The target is the ATP-dependent Clp protease adaptor ClpS from a Flavobacteriales bacterium.

Target sequence: MFVSDIKQNTKVKTKTKSTQDISARIILFNDEWHTFEEVIDQIILATGYRTAKAQAKTWEVHTKGKSTIYSGDLHKCLNISCILEKIGLSTEVQY

Starting nanobody, numbered sequentially along the chain: QVQLQESGGGLVQAGDSLRLSCAASGRTSRIYAMGWFRQAPGKEREFVAGISLRDGEAHYADFVKGRFTISRDNVKNTVYLQMNSLKPEDTAVYYCAALDSDLDDSDDDEGFYWGQGTQVTVSS

Modelled complex:
């Protein structure tokens, strides 16, 4: 019988959008010169999170030394990083 | 899984004290901090106090102003919130929260375990 090993795949093409961007995450690090309130406000500005989530992330940063603020699209991670760093916070985008 | 059980809420008058407790059970070995949030009717949930289970360092929201004290008992996996000089604006549901180190490194949304809450009502 026939064995269709290769072949044929003529159709692929194209059409799949390669819009699957790189999955990334943005990490915020603790420092000793920003207040709790300054960090909370900046997280809200950068992410649009509700206050309780931003408070939780800030508490995590100060307790663990760092927190992953958002995981997902690389472009969004870079935008969040830019906004957080406007007041001198230290961040890292990992992908 | 971790479960958090709050207790100690109730109805009191302005100026009174209450002590809230939160006991953690389940897989607690990775919990590194526990604390309290509160939510008053019509408002967002807000941080009240938190304590590191590693070194006991505590953090308080500005509105606490020394009226509340968080403490821990690592043997019982329990944290306490001593609330003194209560005011009507302290009326809220108080939620225990626990930070788990494994949740921090993933794509998890919150990174927290939450209790069901305990009502504190302060009448004038």
């Amino acid at each position: 019988m026939f064995v269709s090993d290769i072949k044929q795949n003529t159709k692929v093409k194209t059409k799949t959008k390669s819009t699957q961007d790189i999955s990334a995450r943005i990490i915020l690090f603790n420092d000793e010169w920003h207040t709790f309130e300054e960090v909370i406000d900046q997280i809200i500005l950068a992410t649009g999170y509700r206050t309780a989530k931003a408070q939780a992330k800030t508490w995590e940063v100060h307790t663990k030394g760092k927190s992953t603020i958002y995981s997902g699209d690389l472009h969004k991670c870079l935008n969040i990083s830019c906004i957080l760093e406007k007041i001198g916070l230290s961040t890292e985008v990992q992908y | 899984q971790v479960q958090l059980q709050e207790s100690g809420g109730g109805l009191v008058q302005a100026g009174d004290s209450l002590r809230l407790s939160c006991a953690a059970s389940g897989r607690t070995s990775r919990i590194y901090a526990m604390g309290w949030f509160r939510q008053a009717p019509g408002k967002e949930r807000e941080f009240v106090a938190g304590i590191s289970l590693r070194d006991g360092e505590a953090h308080y929201a500005d509105f606490v102003k020394g009226r509340f004290t968080i403490s821990r008992d690592n043997v019982k996996n329990t944290v306490y919130l001593q609330m003194n000089s209560l005011k009507p604006e302290d009326t809220a549901v108080y939620y225990c929260a626990a930070l788990d180190s494994d949740l921090d490194d993933s794509d998890d949304d919150e990174g927290f375990y939450w209790g069901q809450g305990t009502q504190v009502t302060v009448s004038s």

All structures and outcomes here come from computation, not from experiment.

## Variant 1

Binder Leu103 is mutated to Lys, and predicted affinity is about the same. Neither side chain at this CDR3 position makes steady contact with the target. The starting design remains the reference.

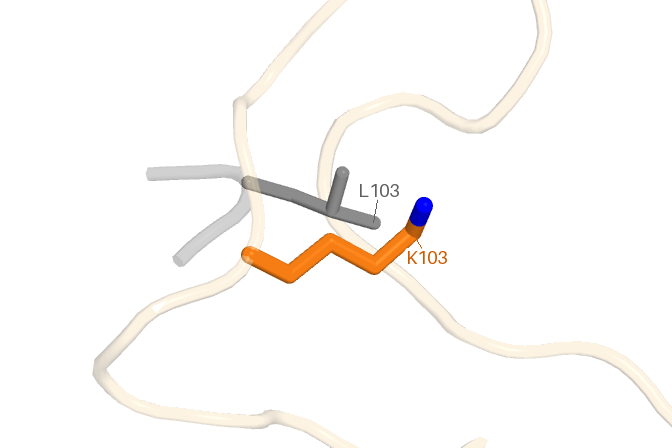
Leu103 to Lys, with the old side chain gray and the new one orange; target residues, otherwise blue, are too distant to be drawn. Only one of the repeated predictions is pictured each time, with dashes for its possible hydrogen bonds; a bond that most other predictions lack is treated as absent in the text.

## Variant 2

The binder is modified through Ser52 to Arg, Glu57 to Ile, Asp107 to Gly and Glu110 to Pro, and its predicted affinity rises. Pro110 rests against target Ala56, whereas Glu110 only grazed target Lys53. The other new residues touch the target lightly at most. The nonpolar contact and the removal of three negative charges may help, but no mutation can be credited individually. This variant becomes the reference.

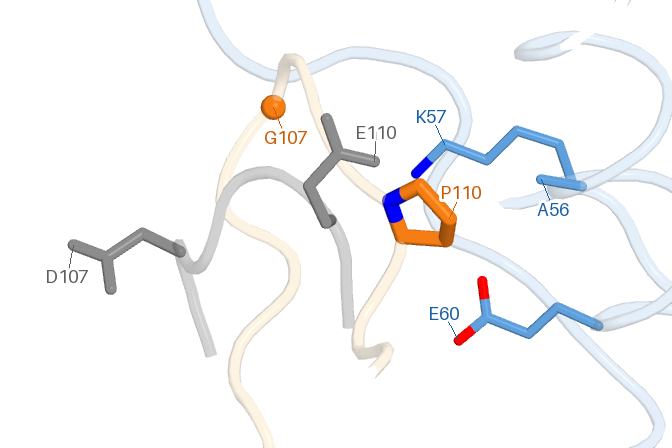
Asp107 to Gly and Glu110 to Pro near target Ala56, Lys57 and Glu60, with the old binder overlaid on the new pose.

## Variant 3

Within the binder, Asp105 to Ser leaves predicted affinity essentially unaltered. A hydrogen bond to target Thr68 disappears, suggesting that it contributes little in this design. Asp105 is retained.

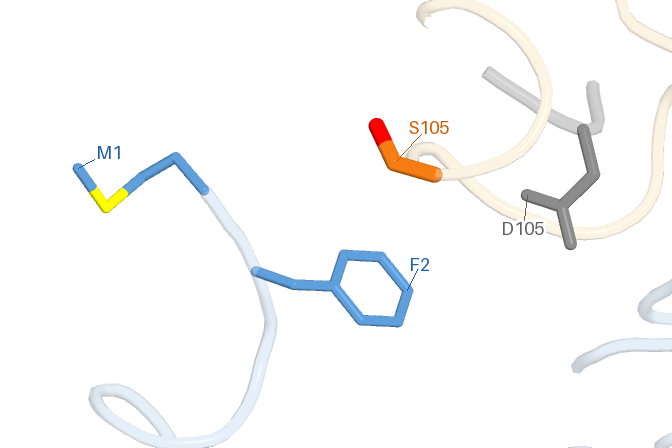
Asp105 to Ser with target Met1 and Phe2, the old binder overlaid on the new pose.

## Variant 4

Predicted affinity following Gly50 to Ile, Leu99 to Asn and Asp105 to His decreases sharply. In the reference, Gly50 grazes target Trp59, and Leu99 lies against target Trp59 and Glu60. Added bulk or polarity beside the tryptophan may be disruptive, but the variant cannot be placed reliably, so the cause is uncertain.

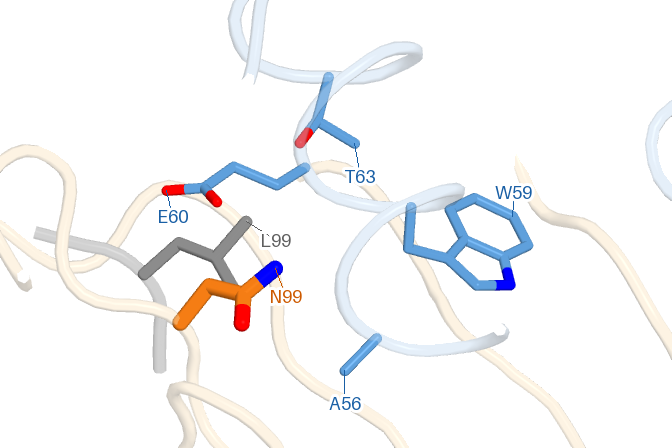
Leu99 to Asn with target Ala56, Trp59, Glu60 and Thr63.

## Variant 5

Tyr32 to Val, Ala33 to Gly and Gly107 to Pro, applied together, yield a binder predicted to be tighter. Where Gly107 made only glancing contacts, Pro107 lies along the target strand from Thr68 to Ser71. The smaller CDR1 residues give up some packing, while binder Arg52 gains a hydrogen bond to the backbone of target His62. Strand packing and a closer approach to the helix may both contribute. All three mutations enter the reference.

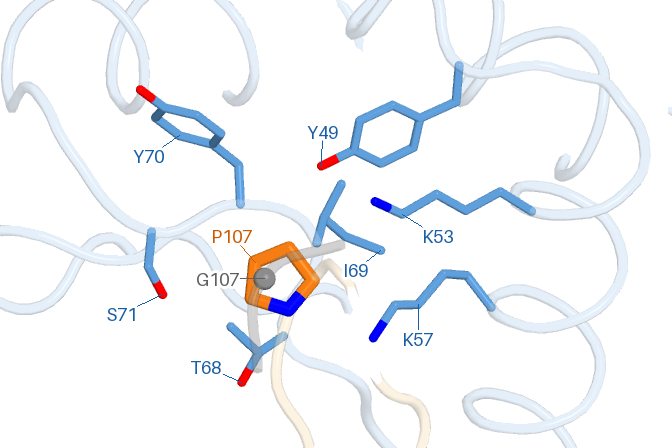
Gly107 to Pro with target Tyr49, Lys53, Lys57 and Thr68 through Ser71.

## Variant 6

Asp105 is mutated to Trp, and predicted affinity is roughly maintained. The aspartate hydrogen-bonds to target Thr68 but sits near the like charge of target Glu60. Tryptophan instead leans on target Glu60 and Lys64, so new packing and reduced repulsion may offset the lost bonds. The reference is unchanged.

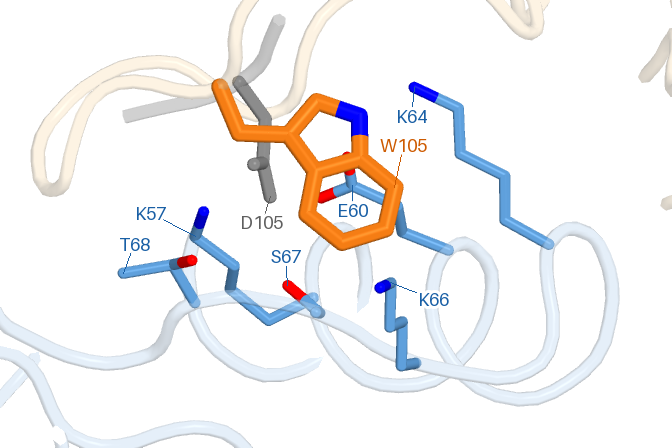
Asp105 to Trp with target Lys57, Glu60, Lys64 and Thr68.

## Variant 7

CDR2 is modified through Arg52 to Tyr and Ile57 to Leu, and predicted affinity falls steeply. Arg52 had bonded to the backbone of target His62 and contacted target Thr63, while Ile57 only brushed the histidine. Losing the arginine is a plausible cause, though no dependable pose is available to support this.

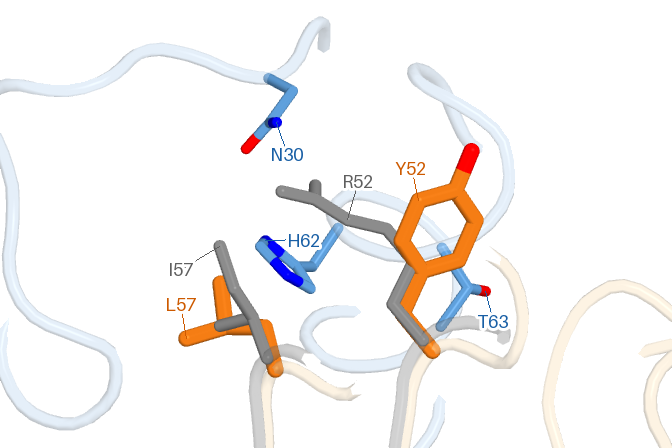
Arg52 to Tyr and Ile57 to Leu with target Asn30, His62 and Thr63.

## Variant 8

Within CDR3, Leu99 to Gln and Asp108 to Glu decrease predicted affinity. Gln99 gains a hydrogen bond to target Thr63, but Glu108 loses the salt bridge to target Lys53 despite keeping its charge. Framework Phe37 and Phe47 also lose contact with target Trp59 and Phe36, respectively. These losses appear to outweigh the new bond.

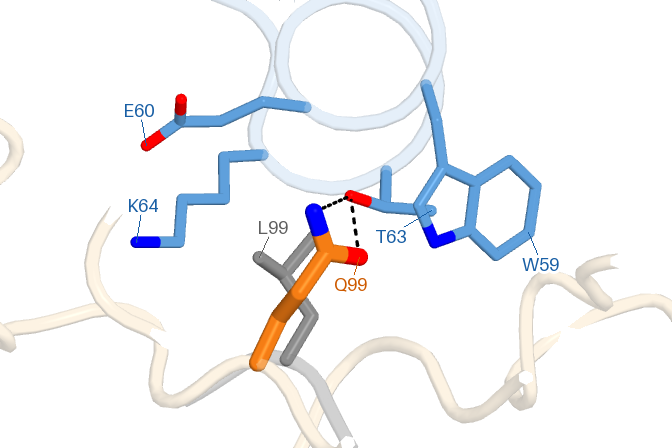
Leu99 to Gln with target Trp59, Glu60, Thr63 and Lys64.

## Variant 9

Predicted affinity following Leu99 to Ala increases. Leucine contacted target Glu60, Thr63 and Lys64, and alanine keeps only the last. However, binder Val32 now reaches target Lys64, and binder Arg52 gains a salt bridge to target Glu32 and packing against target His62. The smaller side chain probably lets neighbouring loops settle closer. Ala99 joins the reference.

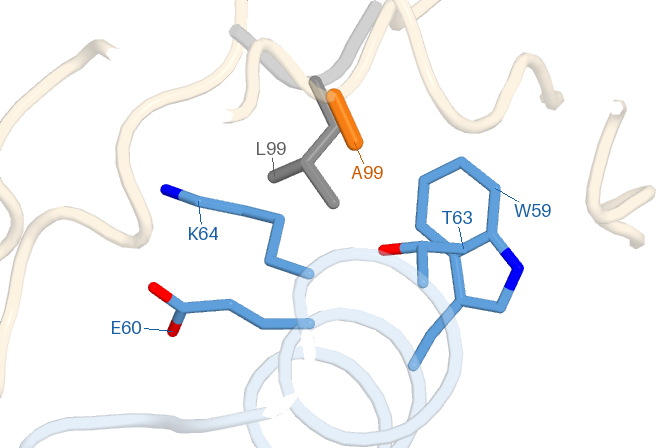
Leu99 to Ala with target Trp59, Glu60, Thr63 and Lys64.

## Variant 10

Ile57 to Tyr yields a binder predicted to be looser. Tyrosine presses against target His62, which isoleucine only skimmed, but binder His59 loses its hydrogen bond and packing there. The salt bridge from Arg52 to target Glu32 also breaks. The ring seems to displace better partners.

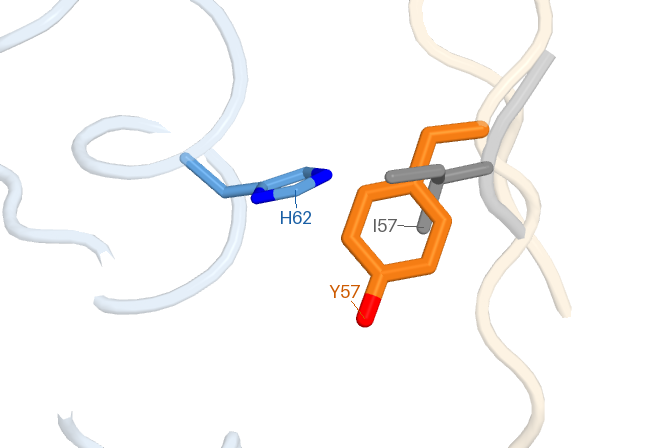
Ile57 to Tyr with target His62.

## Variant 11

Pro110 is mutated to Trp, and predicted affinity worsens. Proline lay against target Glu60, with its backbone hydrogen-bonded to target Lys64, whereas tryptophan contacts target Lys57. Some framework packing against target Trp59 and Phe36 is lost, as is the Arg52 salt bridge, suggesting that the bulky ring shifts the binder.

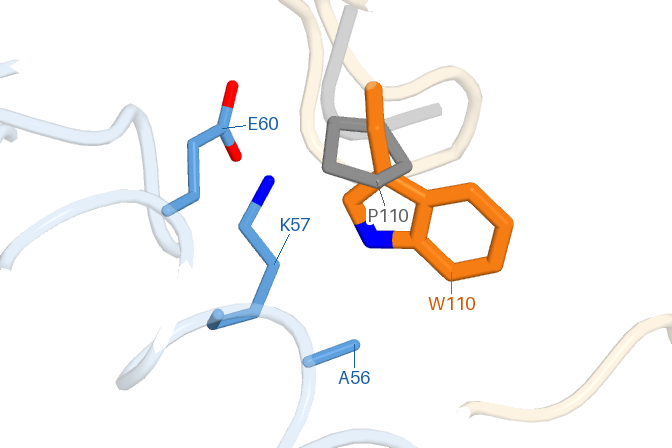
Pro110 to Trp with target Ala56, Lys57 and Glu60.

## Variant 12

The binder is modified through Phe112 to Asn, and its predicted affinity falls sharply. The phenyl ring covered target Trp59 and Glu60, while asparagine offers a hydrogen bond to target Lys64. Other CDR3 residues lose some packing against the target strand. A small polar group apparently cannot replace this aromatic contact.

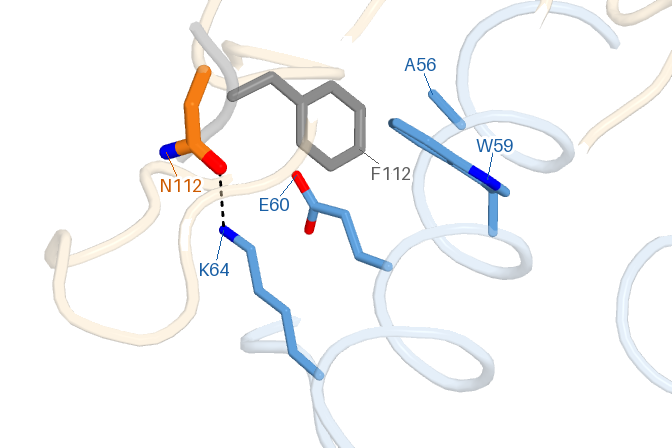
Phe112 to Asn with target Ala56, Trp59, Glu60 and Lys64.

## Variant 13

Within the binder, His59 to Met decreases predicted affinity. Methionine keeps contact with target Phe36 and reaches target Ile40, Gln55, Thr58 and Trp59, but gives up the packing and hydrogen bond with target His62. Binder Pro110 also loses its contacts. The specific histidine pairing seems worth more than broader packing.

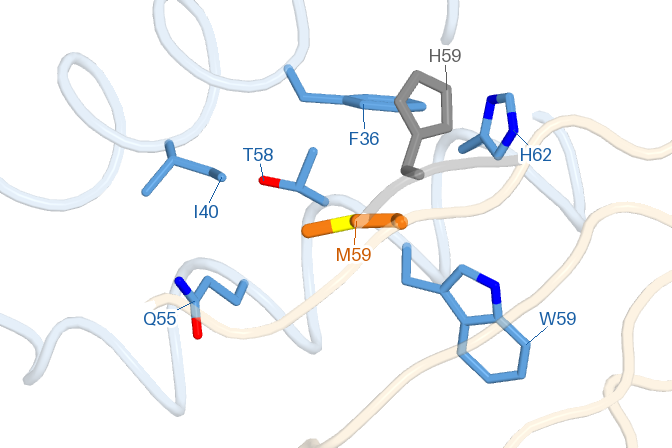
His59 to Met with target Phe36, Ile40, Gln55, Thr58, Trp59 and His62.

## Variant 14

Predicted affinity following Gly50 to Val, Gly111 to Tyr and Phe112 to Tyr decreases greatly. Val50 gains packing against target Phe36, Trp59 and His62, Tyr111 only grazes target Lys64, and Tyr112 bonds to the backbone of target Ala56 and Glu60. Binder Asp105 loses its bonds to target Thr68. Crowding is possible, but the contacts do not explain so large a drop.

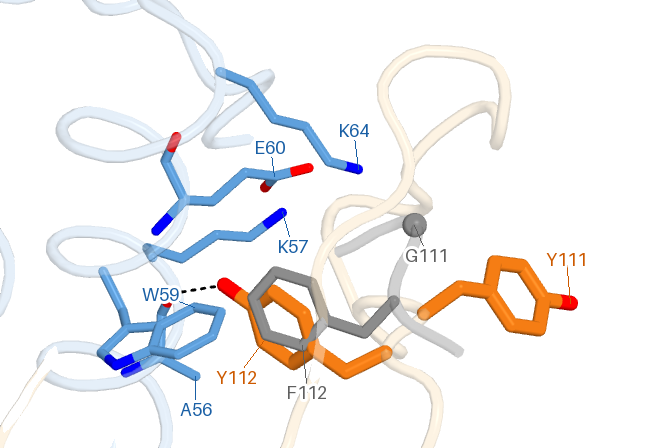
Phe112 to Tyr and Gly111 to Tyr with target Ala56, Trp59, Glu60 and Lys64.

## Variant 15

Arg52 to Ile, Ile57 to Asn and Phe112 to Leu yield a binder predicted to be far looser. No reliable complex emerges. Isoleucine cannot reproduce the arginine's bonds to target Glu32 and His62, and leucine offers target Trp59 no aromatic face, but their separate effects are unresolved.

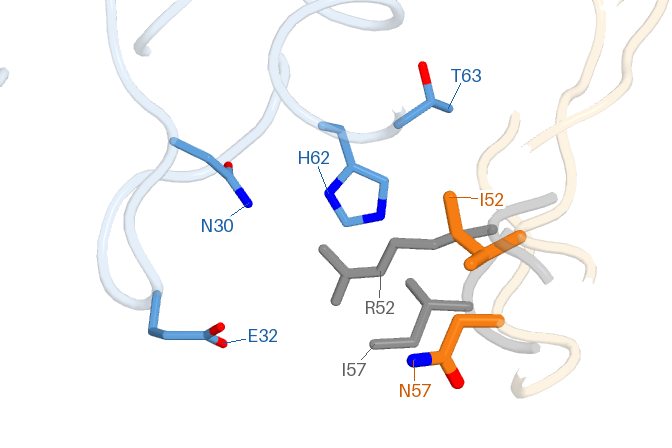
Arg52 to Ile and Ile57 to Asn with target Asn30, Glu32, His62 and Thr63.

## Variant 16

Gly33 is mutated to Leu, and predicted affinity worsens greatly. This CDR1 glycine lightly touches target Trp59 and Thr63. There is probably no room for leucine, although the variant's pose is too uncertain to confirm a clash.

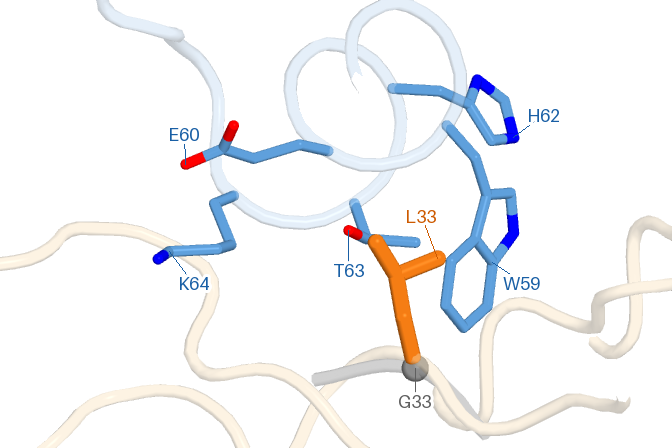
Gly33 to Leu, overlaid on the earlier pose, with target Trp59, Glu60, His62, Thr63 and Lys64.

## Variant 17

The binder is modified through Arg54 to Asn, Ile57 to Leu, Ser106 to Asp and Pro107 to Arg, and its predicted affinity falls. Asp106 forms a salt bridge with target Arg25, but Arg107 only skims the strand that proline covered. Salt bridges to target Glu32 and Lys57 also disappear. The new charge pair seemingly fails to compensate.

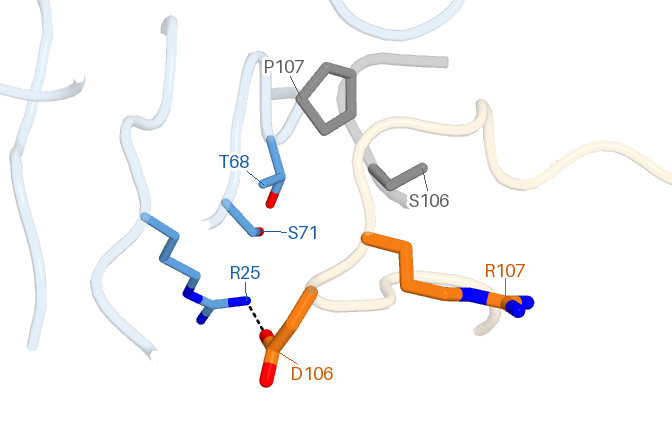
Pro107 to Arg and Ser106 to Asp near target Arg25, Thr68 and Ser71, with the old binder overlaid on the new pose.

## Variant 18

Within the binder, Arg54 to Gly and Ala99 to Leu strongly decrease predicted affinity. Leucine regains broad contact with the target helix, but binder Val32 and Arg52 lose what they gained in variant 9, again suggesting that a small residue fits better. Losing the light contact between Arg54 and target Glu32 may add to the cost.

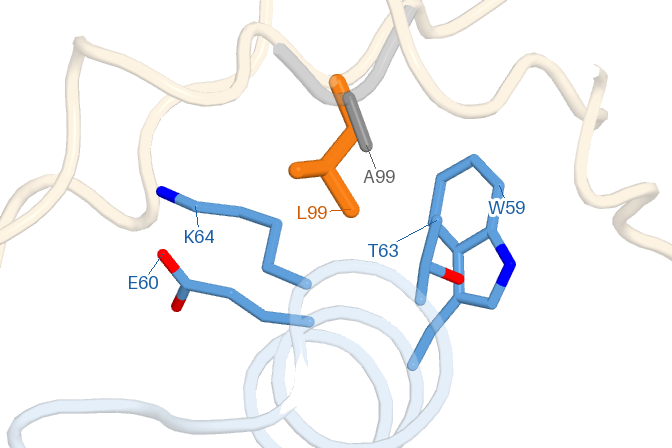
Ala99 to Leu with target Trp59, Glu60, Thr63 and Lys64.

## Variant 19

Predicted affinity following Ser101 to Pro and Ser106 to Thr increases. Pro101 rests against target Lys64, which serine only brushed, and Thr106 preserves the backbone hydrogen bond to target Lys57. Added packing and a stiffer CDR3 may explain the gain, though neither mutation is tested alone. Both are kept.

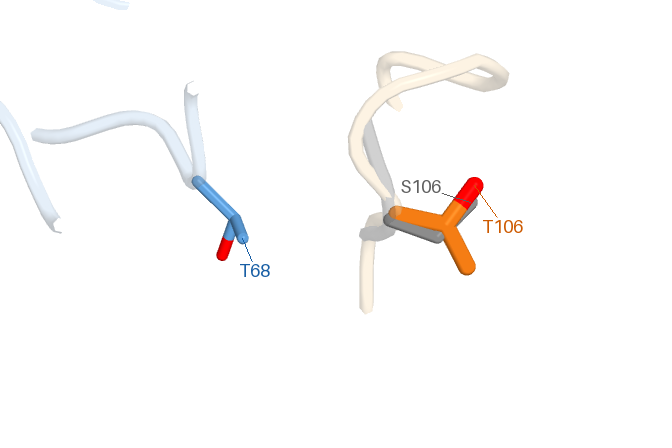
Ser106 to Thr with target Thr68.

## What the predictions favor

The best design, predicted to bind far better than the starting nanobody, is variant 19: QVQLQESGGGLVQAGDSLRLSCAASGRTSRIVGMGWFRQAPGKEREFVAGIRLRDGIAHYADFVKGRFTISRDNVKNTVYLQMNSLKPEDTAVYYCAAADPDLDDTPDDPGFYWGQGTQVTVSS

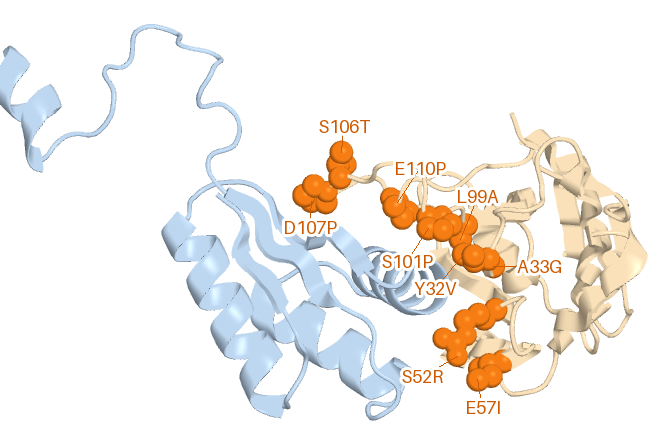
The final complex, with the target pale blue, the binder pale orange and side chains that differ from the start as orange spheres.

The predictions favor aromatic cover for target Trp59, supplied by binder Phe37, Phe47 and Phe112, with small residues nearby: Gly33, Ala99 and possibly Gly50. In CDR2 they favor specific polar partners, with Arg52 bridging to target Glu32 and both Arg52 and His59 hydrogen-bonding to target His62.

In CDR3, the favored designs carry prolines, each introduced alongside other mutations: Pro107 along the target strand, Pro110 against target Glu60 and Pro101 against target Lys64. Binder Asp105 and Asp108 pair with target Lys57 and Lys53, respectively, although position 105, like 103, tolerates the substitutions tried.

The predictions disfavor added bulk at binder positions 33 and 99, large rings at 57 and 110, a small polar residue at 112, and replacement of Arg52 or His59. Extra contacts at one position tend not to improve predicted affinity when they disturb interactions elsewhere.